The starting design was a 77-residue minibinder of three helices, set against a bacterial 8-oxo-dGTP diphosphatase. No one measured binding here: every structure and every effect described came from a structure prediction model.

Target sequence: MRDLHVVAAVIQFSNKILAAKRLPGGPSGLKWEFPGGKVEKGESPQDALQREIREELSLEISVQQDIGTFATVIGDVRIHLQCFRCVAQSEVVVLSAHSEVMWCSPADLRTLDWALPDVPVIDVI

Starting binder: MNKRRRRRLLLKAERKLKKMSEEQLELLLKQAEKVIRELEEKEKKGVLTEKSRERLEFKKDVLRVVKRILKEREERQ

Modelled complex:
Amino acid sequence: MRDLHVVAAVIQFSNKILAAKRLPGGPSGLKWEFPGGKVEKGESPQDALQREIREELSLEISVQQDIGTFATVIGDVRIHLQCFRCVAQSEVVVLSAHSEVMWCSPADLRTLDWALPDVPVIDVI
Amino acid sequence: MNKRRRRRLLLKAERKLKKMSEEQLELLLKQAEKVIRELEEKEKKGVLTEKSRERLEFKKDVLRVVKRILKEREERQ
């Protein structure tokens, strides 16, 4: 069993939260996620998140509250998804790592087909 | 990301960009240029991951499309 630390952003603009649809491929292909990525050597979780969101979406975010870390086992990997509430100053994004994005009301979040690690996040936001 | 998927993403982006206001496009231009500069600095230092290199190249393509849209709108005024 391997452990993987991933950070994810629950990004808010106005009353809506950003969901991003993964590219095809792999067991979670085309599933929805809160965008993020791995923490690189020498980065804080917050810095990693700002970097990933800038690279993936061309979006500046202010990283706010740590909402918790949620563990999920997929195959021989335990994924520790550390999630932060974030605020964006704009809804304008350009994708480079996802097939689609959607700014969702809280009610609409539950209608999306979420990747397994992201499912528990829905219940606490 | 393979070449066909990348082109499809760029066409999708172009459609969305054409619907944006000049104000939104100008903001996106500033943000994209900042990210491009940061990624190019990492590339010069030899610390850019292959994933980030792909993102850098895609952002340059998007930037070119944004500039083209802004120029076309300016010419129509």

The binder's second and third helices lay across a charged target helix bearing Arg51, Glu52, Arg54, Glu55 and Glu56, and the following loop with Ser58 and Glu60. They also covered a more hydrophobic target loop containing Val92, Val94 and Leu95, while the first helix reached the target's Pro24 and Ser99. Each trial mutated the binder and was compared with the incumbent, the best design up to that point.

Trial 1 combined Leu28Phe and Phe58Leu. Leu28, in the second helix, had rested on the target's Val92 and Val94, and Phe58, in the third, on its Leu95 and Ser96. The variant ranked worse and could not be placed reliably on the target. Exchanging large and small hydrophobic side chains may have spoiled the fit to this loop, though either mutation could have been responsible.

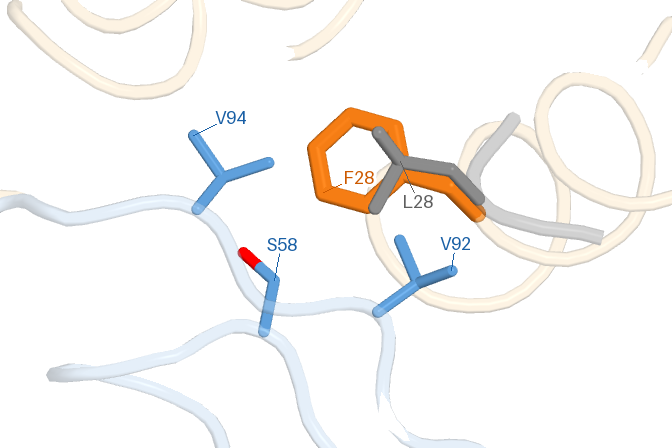
Leu28Phe beside the target's Ser58, Val92 and Val94, with the old side chain gray, the new one orange and target residues blue. The close-ups each come from a single predicted structure, whose polar contacts are dashed; a bond that most other predictions lack is treated as absent in the text.

Trial 2 paired Arg5His with Arg55Glu. Arg5, in the first helix, had leaned on the target's Pro24, while Arg55, in the third, formed salt bridges with its Glu52, Glu55 and Glu56. Computed binding went down, and no dependable pose emerged. Putting an acid among acids was the obvious suspect, but this pair alone could not establish that.

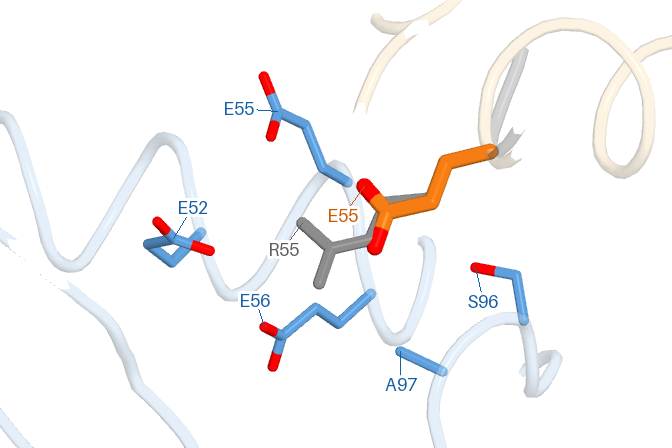
Arg55Glu with the target's Glu52, Glu55 and Glu56.

Trial 3 tried Arg5Leu and Ser52Asp, changing the Pro24 contact along with a third-helix serine that hydrogen-bonded to the target's Glu55. It ranked worse, with its placement uncertain. Aspartate might have been repelled by Glu55, although the effect of losing Arg5 could not be separated out.

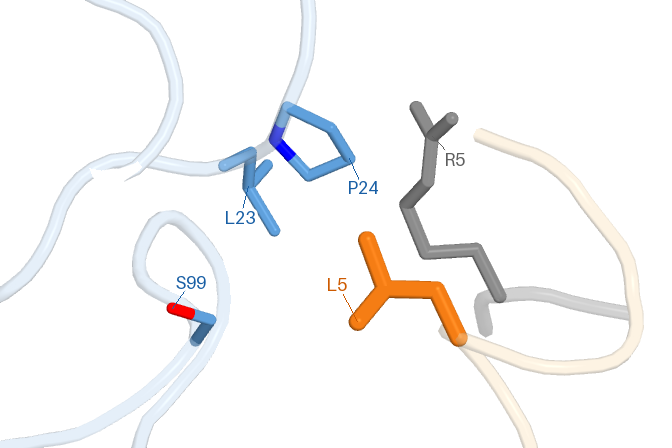
Arg5Leu near the target's Leu23, Pro24 and Ser99.

In trial 4 the mutations were Met1His and Lys42Tyr. The terminal Met1 had only grazed the target's Ser96, and Lys42, in the second helix, sat near the similarly charged target Arg51. Computed binding fell, and the model settled on no clear arrangement. Removing an apparent repulsion was not enough to help this pair, and the contacts did not explain the loss.

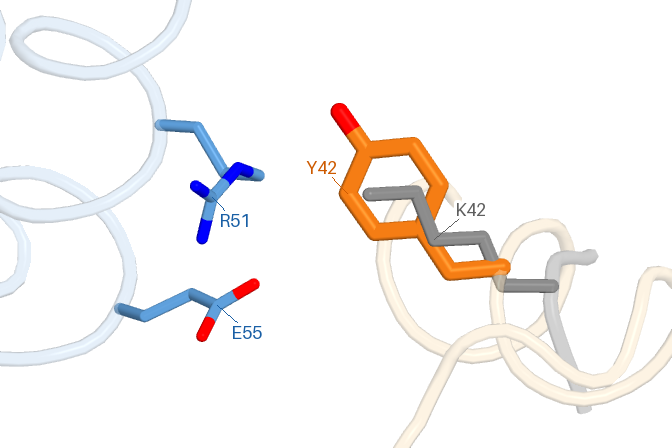
Lys42Tyr, overlaid on the earlier design's pose, with the target's Arg51 and Glu55.

Trial 5 made Arg55Glu alone, reversing the charge that faced the target's Glu52, Glu55 and Glu56. This ranked worse and gave no trustworthy pose. The reversal was therefore harmful by itself, most likely because it replaced salt bridges with repulsion.

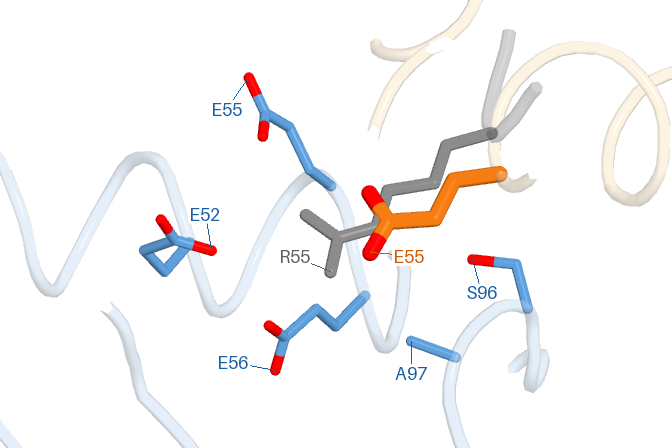
Arg55Glu facing the target's Glu52, Glu55, Glu56 and Ser96.

Trial 6 was Lys59Gln, in the third helix. The lysine had hydrogen-bonded to the target's Ser58 and to the backbone of Arg54 and Glu55, and also lay against Glu55. Computed binding was essentially unchanged, so the incumbent stayed. Glutamine kept the bonds to Ser58 and the Glu55 backbone. Elsewhere, binder Lys16 gained a bond to the backbone of target Val93, while binder Leu39 and Ser52 lost their hold on Glu55. A neutral hydrogen-bond donor apparently sufficed at position 59.

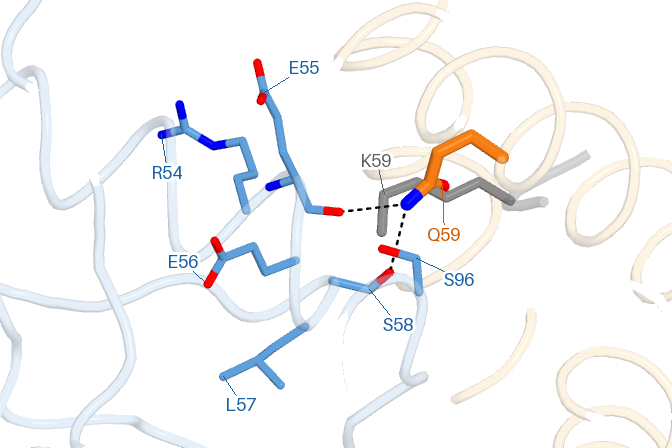
Lys59Gln among the target's Arg54, Glu55 and Ser58.

Trial 7 introduced Val35Tyr where the second helix pressed against the target's Arg54. The design ranked worse, and its docking became uncertain. A tyrosine ring was probably too large for a spot where the helices approached closely.

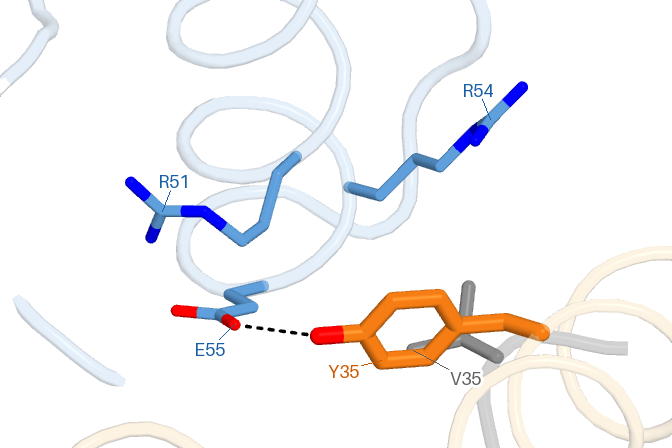
Val35Tyr with the target's Arg51, Arg54 and Glu55.

Trial 8 tested Leu28Val, shortening the side chain that touched the target's Val92 and Val94. Computed binding went up, and this became the incumbent. Val28 touched only Val94, but the first helix engaged more: Arg5 bonded to the backbone of target Pro24, Leu9 met Leu23, and Lys16 bonded to the Val93 backbone. Binder Leu39 and Ser52 loosened from Glu55, and Arg55 stopped packing against Glu56. The smaller residue may have let the whole binder settle a little differently.

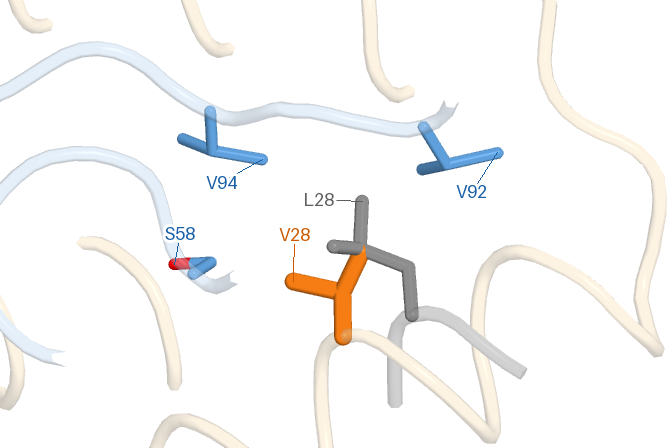
Leu28Val beside the target's Ser58, Val92 and Val94.

In trial 9, Val62Ala trimmed a third-helix residue that also rested on the target's Val94. It ranked far worse than the Val28 incumbent, with no reliable pose. Alanine presumably left a gap in the hydrophobic cover around Val94.

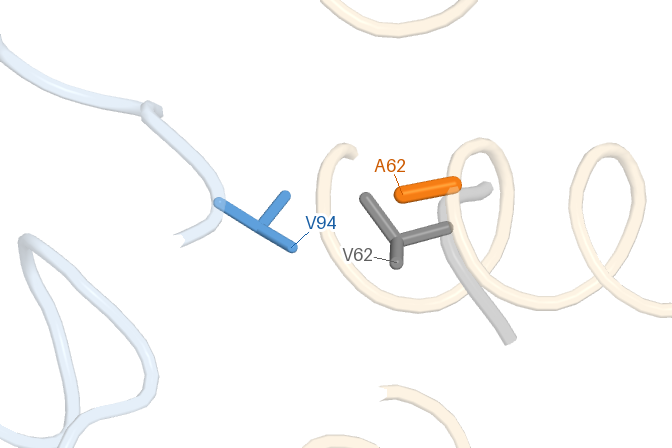
Val62Ala next to the target's Val94.

Trial 10 made Leu39Tyr at a second-helix position that now only brushed the target's Glu55. Computed binding dropped sharply. Yet the tyrosine both hydrogen-bonded to Glu55 and packed against it, and binder Arg55 regained its packing on Glu56, while binder Lys34 came away from Arg54. These contacts did not account for so large a loss, a reminder that an added hydrogen bond need not improve a design.

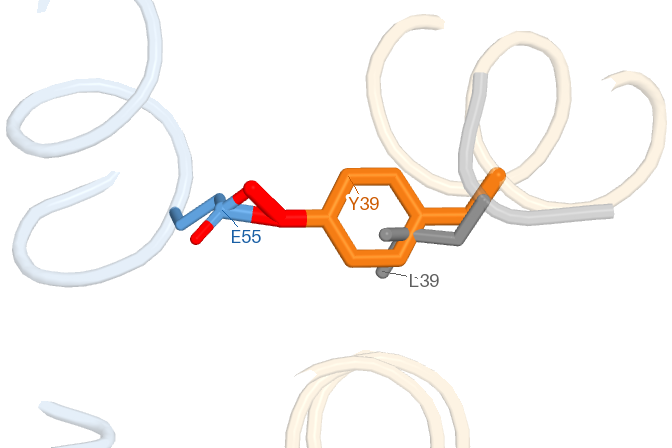
Leu39Tyr alongside the target's Glu55.

Trial 11 was Leu27Phe, at a second-helix residue in only marginal contact with the target's Ser90. The variant ranked far worse and lacked a convincing placement. So faint a contact offered little explanation, though the ring may have crowded the edge of the interface or disturbed the binder's own packing.

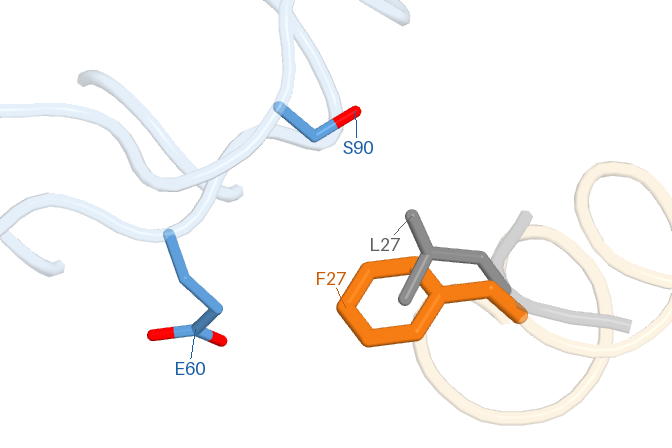
Leu27Phe, overlaid on the earlier design's pose, near the target's Glu60 and Ser90.

Trial 12 brought together Gln24Ile and Lys34Tyr, both in the second helix. Gln24 had lain on the target's Val92, and Lys34 along its Arg54 despite their shared charge. Computed binding went down steeply, leaving the pose in doubt. Both changes replaced flexible polar side chains with stiffer, more hydrophobic ones, which may have fitted poorly, but neither was tested alone.

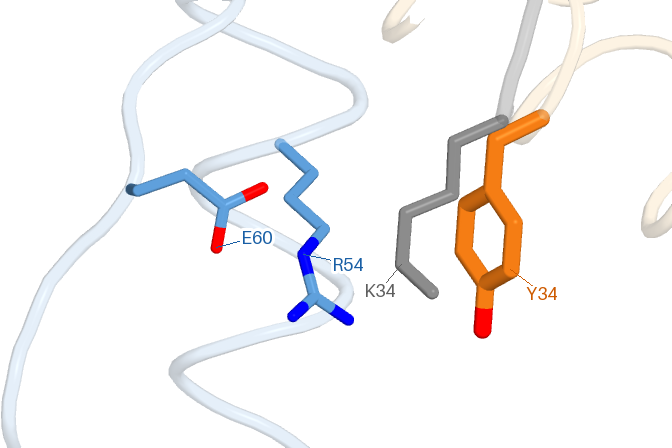
Lys34Tyr with the target's Arg54 and Glu60.

Trial 13 combined Gln31Pro and Val47Ile. In the second helix, Gln31 had packed against the target's Ser58 and Glu60 and hydrogen-bonded to Glu60, whereas Val47, in a loop, had no consistent contact with the target. The pair ranked far better and took over as incumbent. Pro31 kept the packing without the hydrogen bond, and Ile47 remained clear of the target. Proline usually strains a helix, but here its compact ring, or a small bend, might have suited the target loop. Ile47 could also have helped from within the binder, so the gain belonged to the pair.

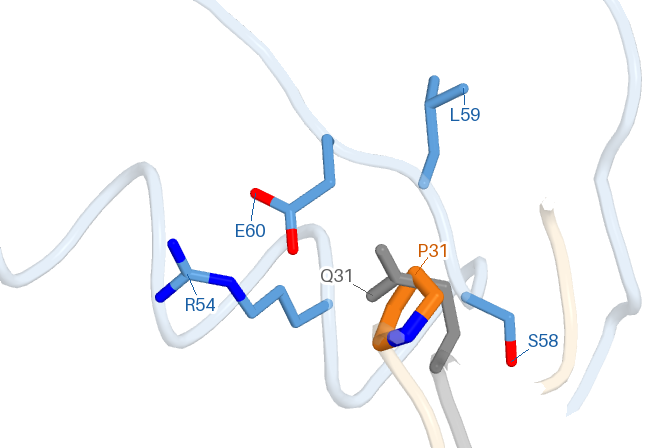
Gln31Pro against the target's Arg54, Ser58, Leu59 and Glu60.

Trial 14 tried Leu17Trp, enlarging a first-helix residue then in contact with the target's Val94. Computed binding fell a long way. Tryptophan still reached Val94, and new contacts appeared, including a salt bridge from binder Glu38 to target Arg54 and packing of binder Phe58 on Leu95. However, binder Lys12 and Lys16 lost their backbone bonds to Ser99 and Val93, and Gln24 left Val92. The large ring probably wedged this side of the binder away from the target.

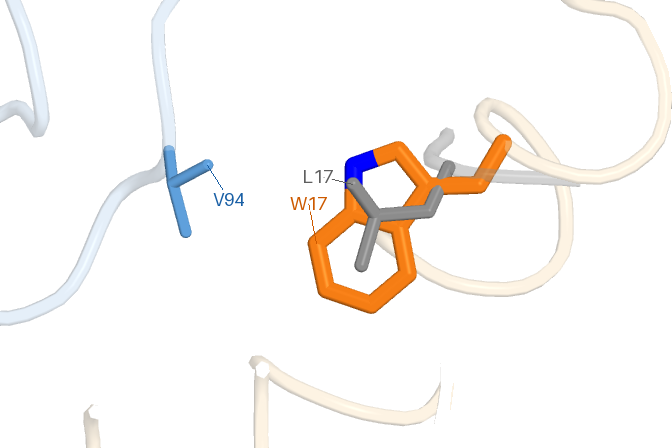
Leu17Trp at the target's Val94.

In trial 15, Val35Arg replaced the valine nestled against the target's Arg54 and Glu55. It ranked far worse, and the model could not dock it with any assurance. As with tyrosine, excess size was the likely problem, perhaps compounded by a positive charge near the target's Arg51 and Arg54.

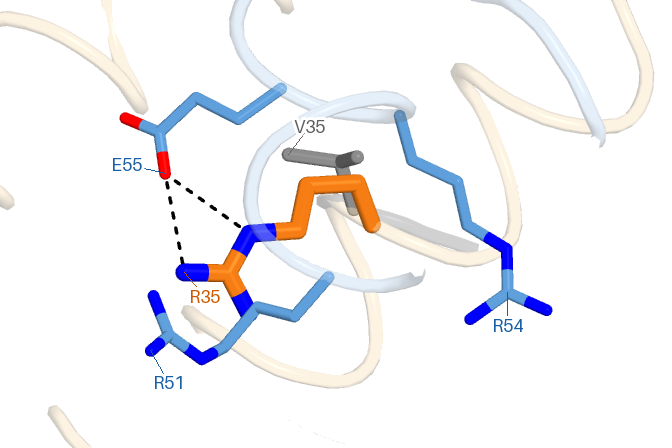
Val35Arg among the target's Arg51, Arg54 and Glu55.

Trial 16 made Leu39Asn, at the residue skimming the target's Glu55. Computed binding went down. Asparagine touched Glu55 just as lightly, so the contacts gave no reason. Since tyrosine had also lost ground here, leucine may have been supporting the binder's own helix or core.

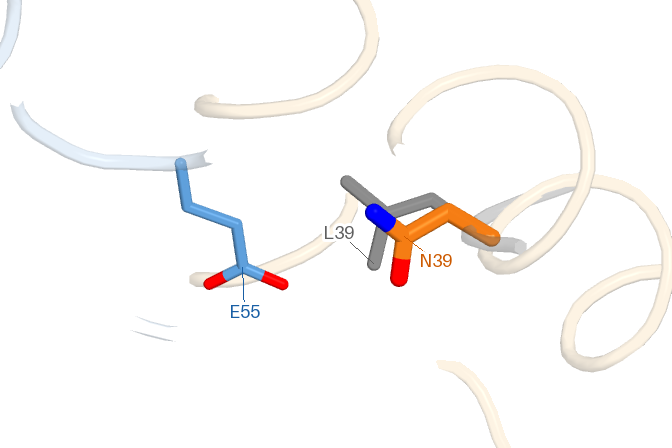
Leu39Asn near the target's Glu55.

Trial 17 was Lys59His. In the incumbent, this lysine lay against the target's Glu55 and hydrogen-bonded to its backbone and to Ser58. The variant ranked better and became the incumbent. Histidine kept both interactions with Glu55 but gave up Ser58, and the neighboring binder Phe58 gained packing on the target's Val94 and Leu95. Like glutamine, it preserved the backbone bond, and its ring may additionally have helped the third helix seat against the hydrophobic loop.

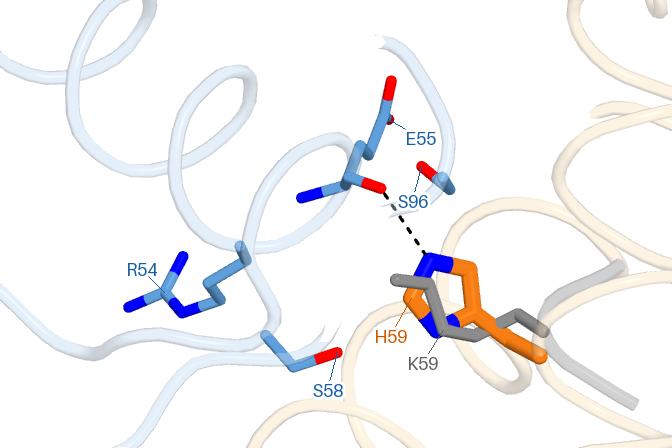
Lys59His with the target's Arg54, Glu55, Ser58 and Ser96.

That design was the best overall, carrying Leu28Val, Gln31Pro, Val47Ile and Lys59His. It ranked far better than the start, and its interface was predicted with confidence.

Final binder: MNKRRRRRLLLKAERKLKKMSEEQLELVLKPAEKVIRELEEKEKKGILTEKSRERLEFHKDVLRVVKRILKEREERQ

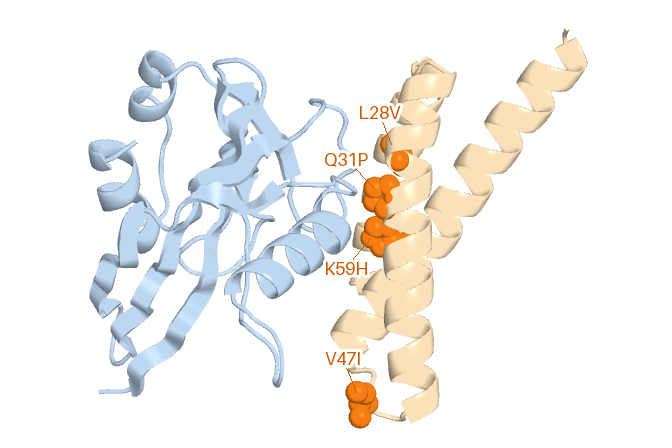
The final complex, with the target pale blue, the binder pale orange and the side chains that differ from the start as orange spheres.

Overall, the predictions favored a closely fitted hydrophobic cover for the target's Val92 to Ser96 loop. On the binder, that meant valine at 28, valine rather than alanine at 62 and leucine rather than tryptophan at 17, with Phe58 alongside. Lys12 and Lys16 flanked this patch with hydrogen bonds to the target backbone, though neither was mutated.

At the target's charged helix, the predictions favored Arg55 facing the glutamate cluster, a small valine at 35, and a donor to the Glu55 backbone at 59, where histidine did best. Proline at 31 was favored beside the target's Arg54 and Ser58, but was only tested together with Ile47. The changes to avoid were an acid at 55, bulky residues at 17, 27 or 35, and tyrosine or asparagine in place of Leu39, even though that leucine hardly reached the target.